# Editing a nanobody against an archaeal UPF0147 family protein

Target, a UPF0147 family protein from Archaea: MTMQDQRIQSIIESMQEIANDSTVPRNVKEKLQLIVKVLQNEAEDILLRKDKALSELDEIAEDTNLQAYTRTQIWNMVSVLEMI

Starting nanobody, numbered sequentially along the chain: EVQLVESGGGLVQPGGSLRLSCAASGFYSEYRPLYWVRQAPGKGLEWVATIKGKSGKTYYVDSVKGRFTISRDNAKKSLYLQMNSLRAEDTAVYYCARGKGYGLLLHEPPLGSLYRGQGTLVTVSS

This is the structural model for those sequences.
């Protein structure tokens, strides 16, 4: 397993933890589950998975109804994902 | 490697129109925000327009609103800037650009942290 595979798996685990948090809006949970599937799609190269995931996270971050805690978690995921 | 190649610049009269093109390669351009920026002779770099990857939302500097339209064709991996009602102050070298990181800036790029091409000169003159 490569360093990048380990980073992707860590991001997926973080997204799943947020998706299980009862305080997170349902639409955000649904988008996070979609992003997890995007990142798990080994038929696509890592750069494509990364860019798709980043574009979805950017859309979530524009949601005006997010709690500050949730928005910070989204920004943290963006930061980690950009390093891949 | 990220490559951006601008074309379509030229000499045009005030009030005229021009369409700039940019060929993007080395990244998945359809999922990234893309920008047009410009540099007038002897001046600093100025942000002109943004198009977001997923949403397709567009943003413009106030001086070009209503006159310029940014668009993209994902099948051709191309970015465009339609410039109408051109003015002398639009004279500049125009660059298409992509941020080096995805960033937290929603509309405007960090001007010091861009991939950009060699540029295409637009001269608006009688």
């Amino acid at each position: 397993m490569t360093m990048q595979d380990q980073r992707i798996q860590s991001i997926i685990e973080s997204m799943q933890e947020i998706a299980n948090d009862s305080t997170v809006p349902r639409n955000v949970k649904e988008k996070l589950q979609l992003i997890v599937k995007v990142l798990q799609n080994e038929a696509e190269d890592i750069l494509l998975r990364k860019d798709k995931a980043l574009s979805e996270l950017d859309e979530i971050a524009e949601d005006t109804n997010l709690q500050a805690y949730t928005r910070t978690q989204i920004w943290n995921m963006v930061s980690v994902l950009e390093m891949i | 490697e990220v490559q951006l190649v601008e074309s379509g610049g030229g000499l045009v009269q005030p009030g005229g129109s021009l369409r700039l093109s940019c060929a993007a390669s080395g990244f998945y351009s359809e999922y990234r925000p893309l920008y047009w920026v410009r540099q007038a002779p002897g001046k600093g770099l100025e942000w002109v327009a943004t198009i977001k990857g997923k949403s397709g939302k567009t943003y413009y500097v106030d001086s070009v609103k209503g006159r310029f339209t940014i668009s993209r064709d994902n099948a051709k991996k191309s970015l465009y800037l339609q410039m109408n009602s051109l003015r002398a102050e639009d004279t500049a070298v125009y660059y298409c650009a992509r941020g080096k990181g995805y960033g937290l800036l929603l509309h405007e790029p960090p001007l010091g942290s861009l991939y950009r091409g060699q540029g295409t000169l637009v001269t608006v003159s009688s």

All structures and binding effects here are computed predictions that experiments would have to confirm.

## Design 1

What does Y31F/G101K do to the starting nanobody?

Prediction: The pair is beneficial in silico, giving the first working design. In the binder's CDR1 loop, F31 lies against target L48, D51 and K52 as tyrosine did, so the hydroxyl appears dispensable. In CDR3, K101 only grazes target E82, like the glycine before it. Nearby, binder L105 gains a backbone hydrogen bond to target D58. Neither edit can be credited alone.

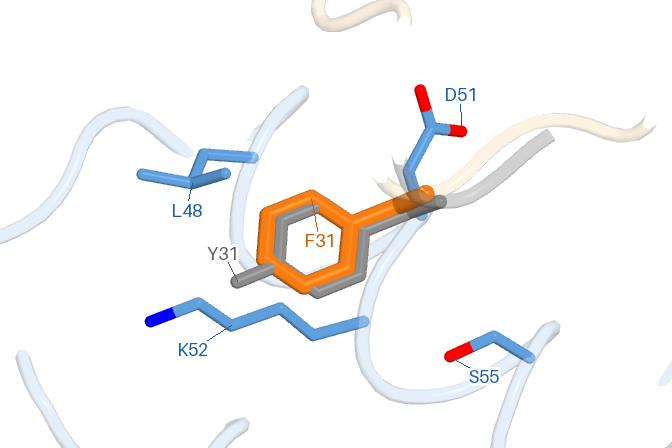
Y31F beside target L48, D51, K52 and S55, with the old side chain gray, the new one orange and target residues blue. Dashes in these pictures mark polar contacts in a single prediction; the description keeps to bonds found in a majority of the models.

## Design 2

How does Y102Q in CDR3 fare?

Prediction: It underperforms in silico, so Y102 stays. The tyrosine rests against target L54, S55 and D58. Glutamine keeps the backbone hydrogen bond to target E82 and leans on that residue instead. Losing the ring's broad contact may explain the setback in this setting.

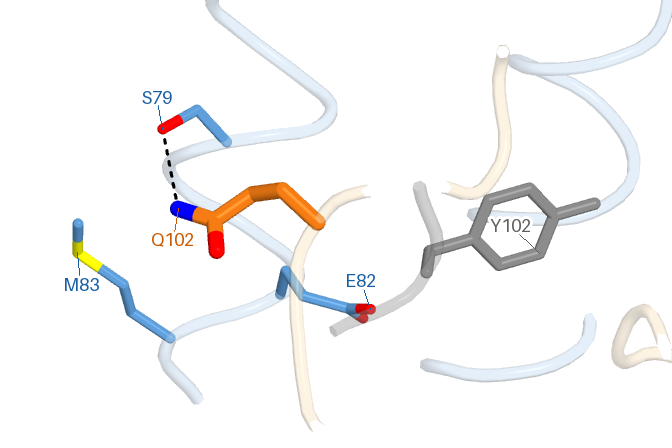
Y102Q near target S79, E82 and M83, with the old binder laid onto the new pose.

## Design 3

What happens when L105G removes a CDR3 side chain?

Prediction: The modelled interface improves, and G105 joins the working design. Leucine's contacts with target A61, E62 and W75 disappear, but the backbone hydrogen bond to D58 survives, and binder L104 now reaches target L57. A small, flexible glycine may let its neighbor settle more closely against the helices.

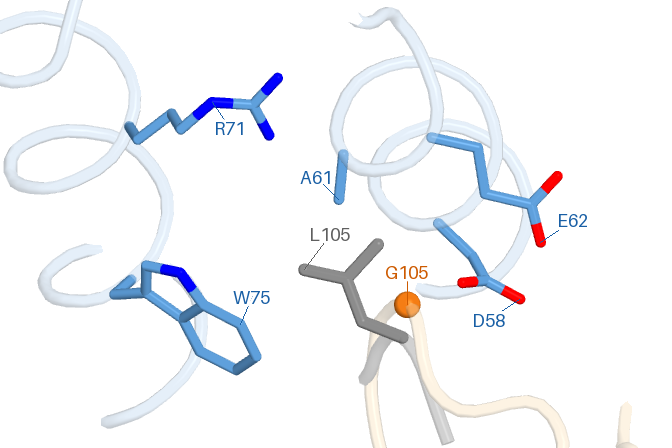
L105G with target D58, A61, E62, R71 and W75.

## Design 4

What is the effect of L104K, one position earlier?

Prediction: The calculation disfavors it, and L104 is kept. Leucine sits among target L54, L57, D58, A61, W75 and V78, a mostly nonpolar patch. Lysine retains only W75 and adds a hydrogen bond to target S79, while binder G105 loses its bond to target D58. A charged tip probably suits this patch poorly.

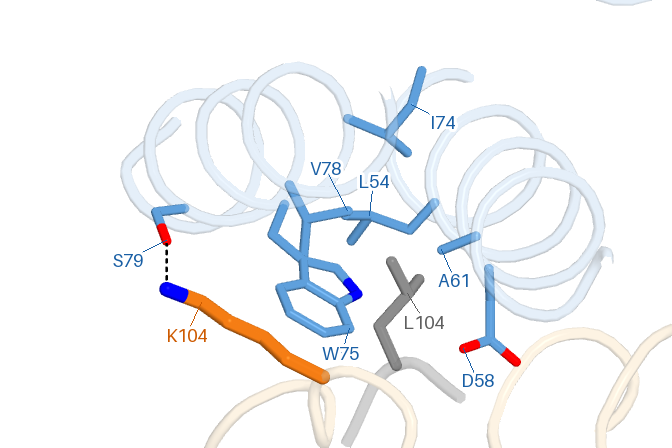
L104K among target L54, D58, A61, W75, V78 and S79.

## Design 5

How does R32L in CDR1 compare with the working design?

Prediction: It is expected to be a much weaker binder and is set aside. Arginine forms a salt bridge with target D51, despite lying near the positive target K50. Leucine still touches D51 but cannot pair with its charge. The bridge seems to matter more than any relief from repulsion.

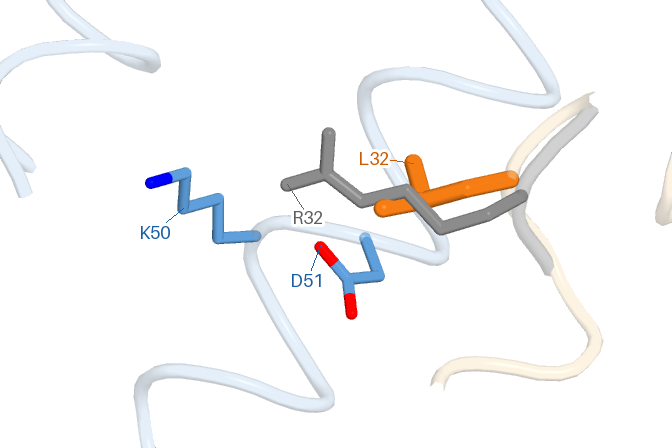
R32L beside target K50 and D51.

## Design 6

What follows from G105R?

Prediction: The modelled interface deteriorates, so glycine remains. Arginine preserves the backbone hydrogen bond to target D58 and adds contacts with A61, R71 and W75. However, target R71 is also positive, and repulsion or added bulk may outweigh the extra contact.

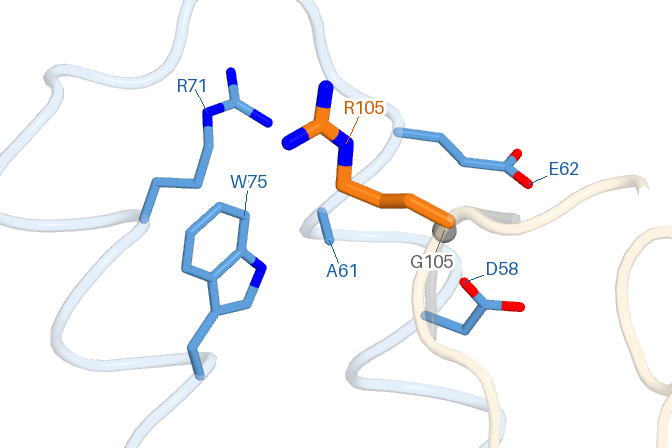
G105R with target D58, A61, E62, R71 and W75.

## Design 7

What does R32N, with its neutral polar side chain, do?

Prediction: It is strongly disfavored by the calculation, and R32 stays. A hydrogen bond replaces the salt bridge to target D51. Binder F27 and S29 gain contacts, but Y28 loses its hold on target D45, L47 and L48. Polarity alone apparently cannot replace arginine's charge and reach.

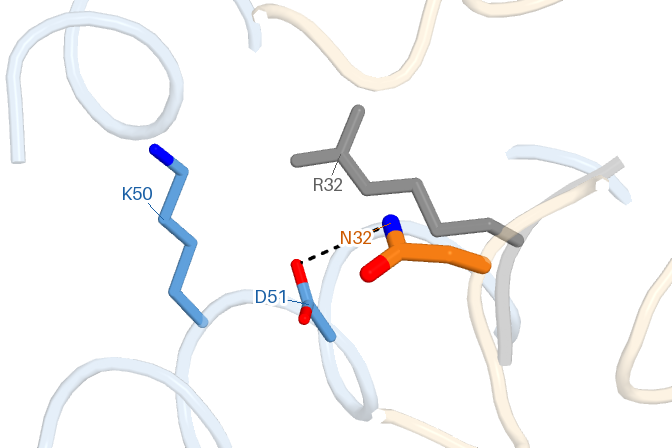
R32N beside target K50 and D51.

## Design 8

How does F31V/G103E, spanning CDR1 and CDR3, perform?

Prediction: It underperforms by a wide margin in silico, and neither edit is kept. V31 touches target D51, K52 and S55 but misses L48, which phenylalanine reached. G103 brushed target E82, whereas E103 finds no lasting partner. Binder Y28 also loses target D45 and L47. Either the missing ring or a new negative charge near an acidic surface could be responsible.

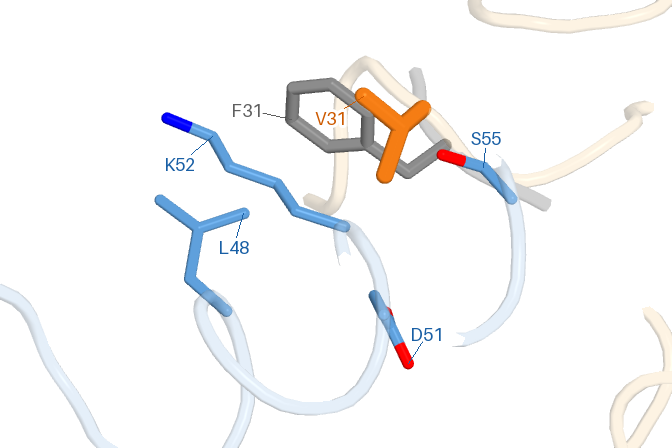
F31V with target L48, D51, K52 and S55.

## Design 9

What comes of exchanging positive side chains with K101R?

Prediction: The edit is predicted to be neutral, and the working design keeps lysine. Both residues make only glancing contact with target E82. With the same charge and so little contact, they appear interchangeable in this setting.

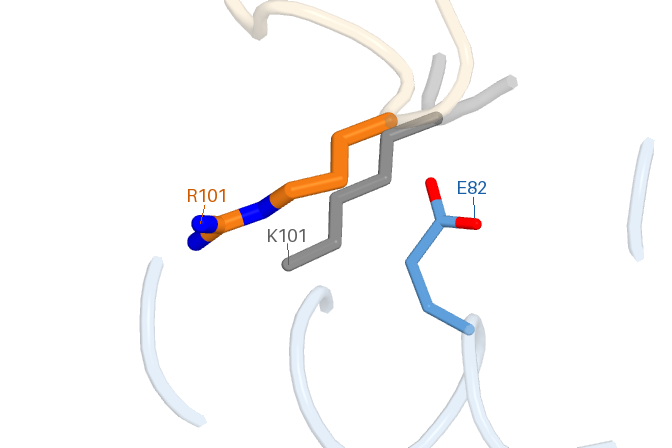
K101R near target E82.

## Design 10

What is the result of F31Y/L104R?

Prediction: The pair is predicted to be deleterious and is dropped. Y31 matches phenylalanine's contacts with target L48, D51 and K52. R104 keeps only target W75 from leucine's patch, and binder G105 loses its bond to target D58, although binder R32 gains a salt bridge to target E82. The resemblance to L104K points toward position 104 without isolating it.

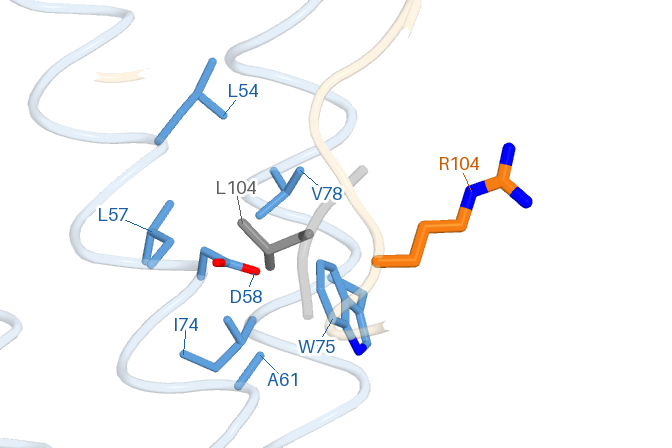
L104R among target L54, L57, D58, A61, W75 and V78.

## Design 11

How do the branched nonpolar side chains of F31I/G103L fare?

Prediction: The modelled interface deteriorates sharply, so F31 and G103 remain. Isoleucine keeps target D51 and K52 but loses L48. Position 103 trades a faint contact with target E82 for one with D58. These modest changes do not fully explain so large a drop, and losing glycine's flexibility may contribute.

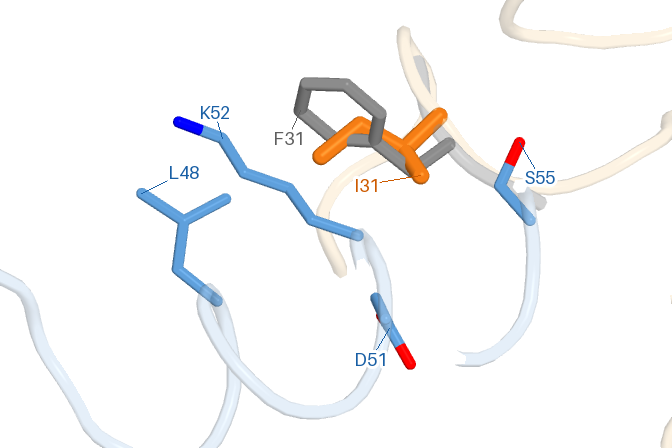
F31I with target L48, D51, K52 and S55.

## Design 12

What does Y102Q do in the current working design?

Prediction: It outperforms the working design in silico and is carried forward. Glutamine gives up tyrosine's contacts with target S55 and D58, but stays against L54, hydrogen bonds to that residue's backbone and keeps its own backbone bond to E82. Binder R32 gains a salt bridge to target E82 and binder Y28 engages target D51, while binder K57 loses its bridge to target E62.

The same edit was disfavored in design 2, and only L105G separates the two backgrounds. Glycine may let the loop place glutamine differently, so an edit's value can depend on its neighbors.

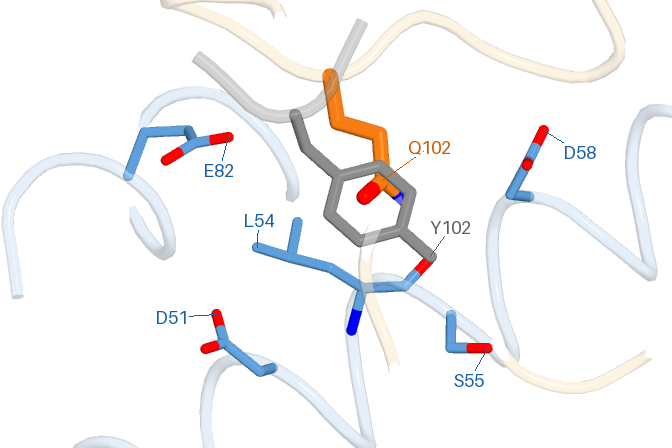
Y102Q with target D51, L54, S55, D58 and E82.

## Design 13

What happens when Q102F puts a ring at this position?

Prediction: A weaker binder is expected, and Q102 stays. Phenylalanine covers target L54, S55 and D58 much as tyrosine did, but its side chain cannot hydrogen bond to the L54 backbone. Binder Y28 loses target D51, and binder R32 loses target E82. With G105 present, these links seem worth more than aromatic contact.

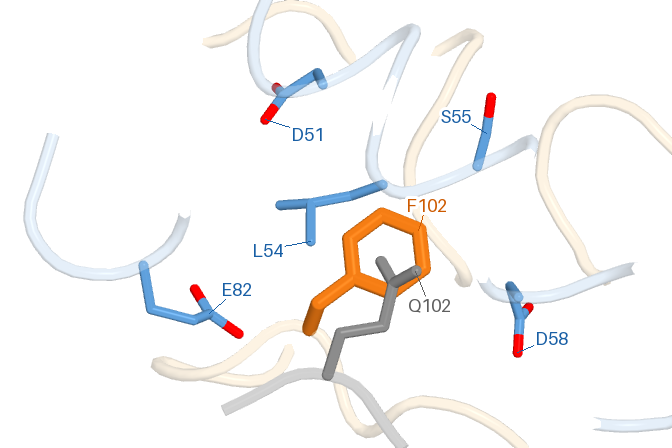
Q102F with target D51, L54, S55, D58 and E82.

## Design 14

How does Y28Q in CDR1 affect the design?

Prediction: It is predicted to be highly deleterious and is not adopted. Tyrosine hydrogen bonds to target D45, lies along L47, L48 and D51, and bonds to D51 through its backbone. Glutamine merely touches L48 and D51. The site probably favors a ring for the leucines combined with a polar tip for D45.

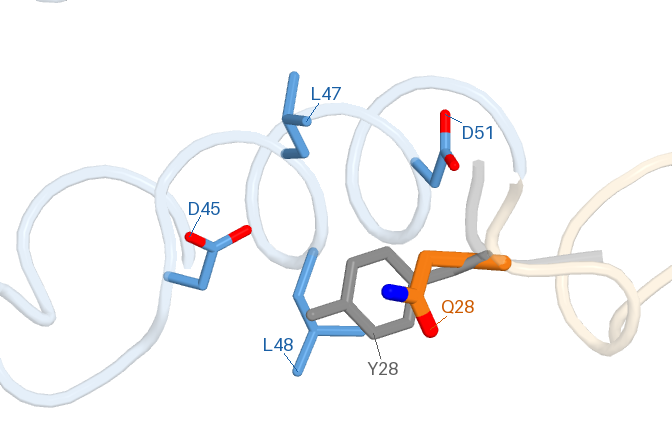
Y28Q beside target D45, L47, L48 and D51.

## Design 15

What does G105R do now that Q102 is in place?

Prediction: The calculation heavily disfavors it, leaving G105 in place. Arginine hydrogen bonds to the backbone of target A61, but this time forfeits the bond to D58, and it again approaches the positive R71. Binder K101 also loses the contacts it now has with target W75, V78 and S79. Bulk and charge here may disturb the wider loop.

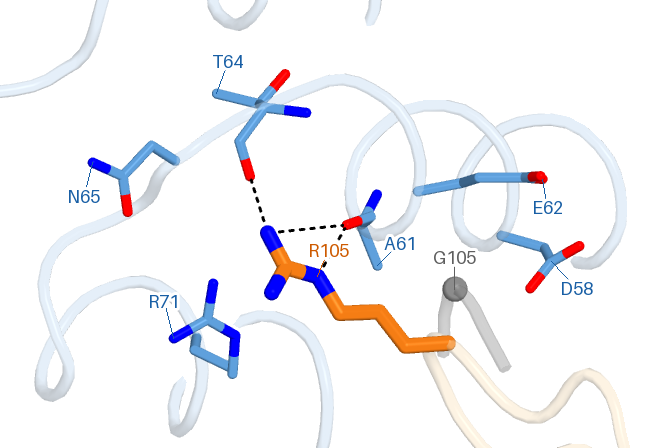
G105R with target D58, A61, E62, T64, N65 and R71.

## Design 16

What is the effect of an acidic side chain, introduced by L104D?

Prediction: The design falls far behind in silico, so leucine is retained. Of leucine's contacts with target L57, A61, I74, W75 and V78, aspartate keeps only W75. Both positive and negative replacements have now shed most of this patch, suggesting that it needs a nonpolar partner.

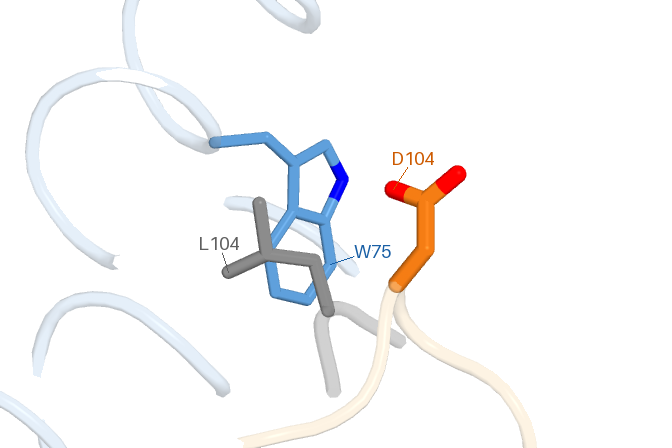
L104D near target W75, with the old binder laid onto the new pose.

## Design 17

What comes of shortening two side chains with F27V/Q102S?

Prediction: Much weaker binding is expected, and both edits are discarded. F27 only skimmed target D51, and valine makes no steady contact. Serine keeps the backbone bond to target E82 but loses glutamine's hold on L54. Binder Y28 also lets go of target D45, L47 and L48. F27 may help position Y28, and serine may be too short, but the effects cannot be separated.

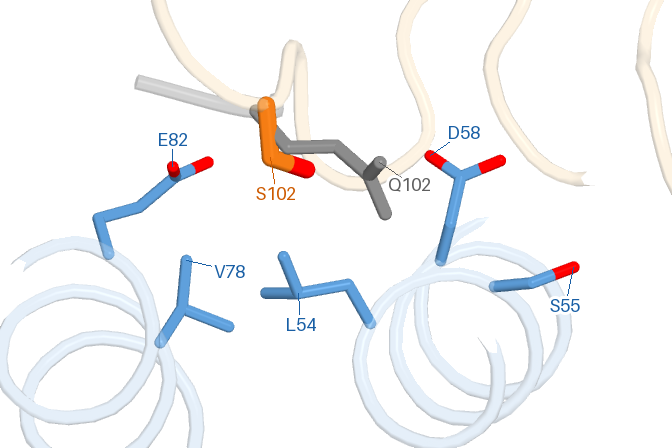
Q102S with target L54, S55, D58, V78 and E82.

## Design 18

How does the aromatic edit R32Y fare?

Prediction: The modelled interface deteriorates greatly, and R32 is kept. Tyrosine touches and hydrogen bonds to target D51, but arginine's salt bridges to D51 and E82 are gone. New backbone bonds from binder L104 to target D58 and W75 do not compensate. As with leucine and asparagine, the missing positive charge is the likely cause.

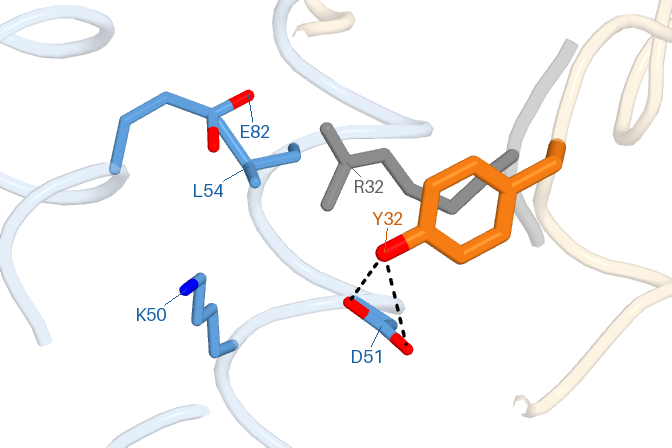
R32Y with target K50, D51, L54 and E82.

## Design 19

What does R32L/G53Q, spanning CDR1 and CDR2, produce?

Prediction: It underperforms severely in silico, leaving the working design unchanged. Where glycine hardly met target S55, Q53 hydrogen bonds to S55 and D58. L32, however, loses the salt bridges to target D51 and E82 and only grazes the surface. R32L alone was already very costly and probably dominates here, while the effect of G53Q alone is unknown.

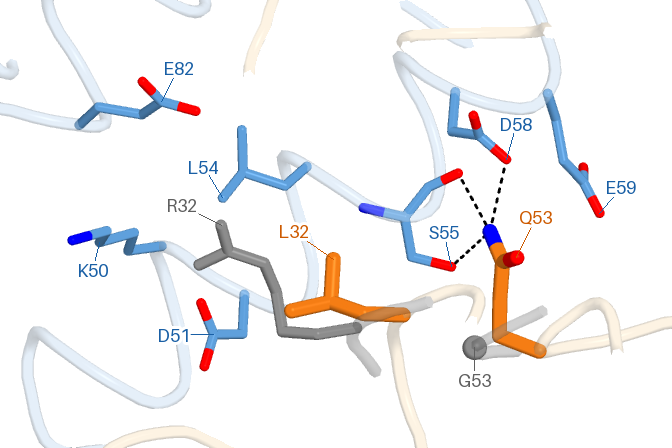
R32L/G53Q with target K50, D51, L54, S55, D58, E59 and E82.

## What the predictions favor

Design 12 is the best overall. It carries Y31F/G101K/Y102Q/L105G, far outperforms the starting nanobody in silico and has a confidently predicted interface.

Its sequence: EVQLVESGGGLVQPGGSLRLSCAASGFYSEFRPLYWVRQAPGKGLEWVATIKGKSGKTYYVDSVKGRFTISRDNAKKSLYLQMNSLRAEDTAVYYCARGKKQGLGLHEPPLGSLYRGQGTLVTVSS

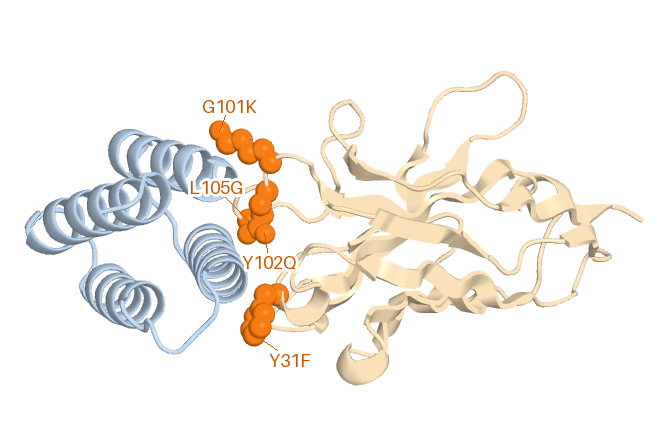
The whole final complex, with the target pale blue, the binder pale orange and side chains that differ from the start as orange spheres.

The predictions favor a binder that meets this acidic, helical surface with positive charges while covering its nonpolar patches. In CDR1, that means arginine at 32 to bridge target D51 and E82, and tyrosine at 28 to span target D45, L47 and L48. An aromatic ring at 31 also reaches target L48, though this position was only edited alongside others. In CDR2, binder K52 pairs with target D58 and E62, binder K54 pairs with target E56, and binder Y59 hydrogen bonds to target E62. No edit tested these three directly.

In CDR3, the calculation favors nonpolar leucine at 104 against target L57, A61, I74, W75 and V78, followed by glycine at 105, whose backbone bonds to target D58. Glutamine at 102, bonding to the backbone of target L54, is preferred once that glycine is present. Binder K101 lies along target W75 and V78 and bonds to S79, though its own contribution was never isolated.

The predictions argue against removing the charge at 32, losing the tyrosine at 28, placing a charge at 104, or putting a bulky side chain at 105, including a positive one near target R71. They also disfavor replacing the ring at 31 together with the glycine at 103.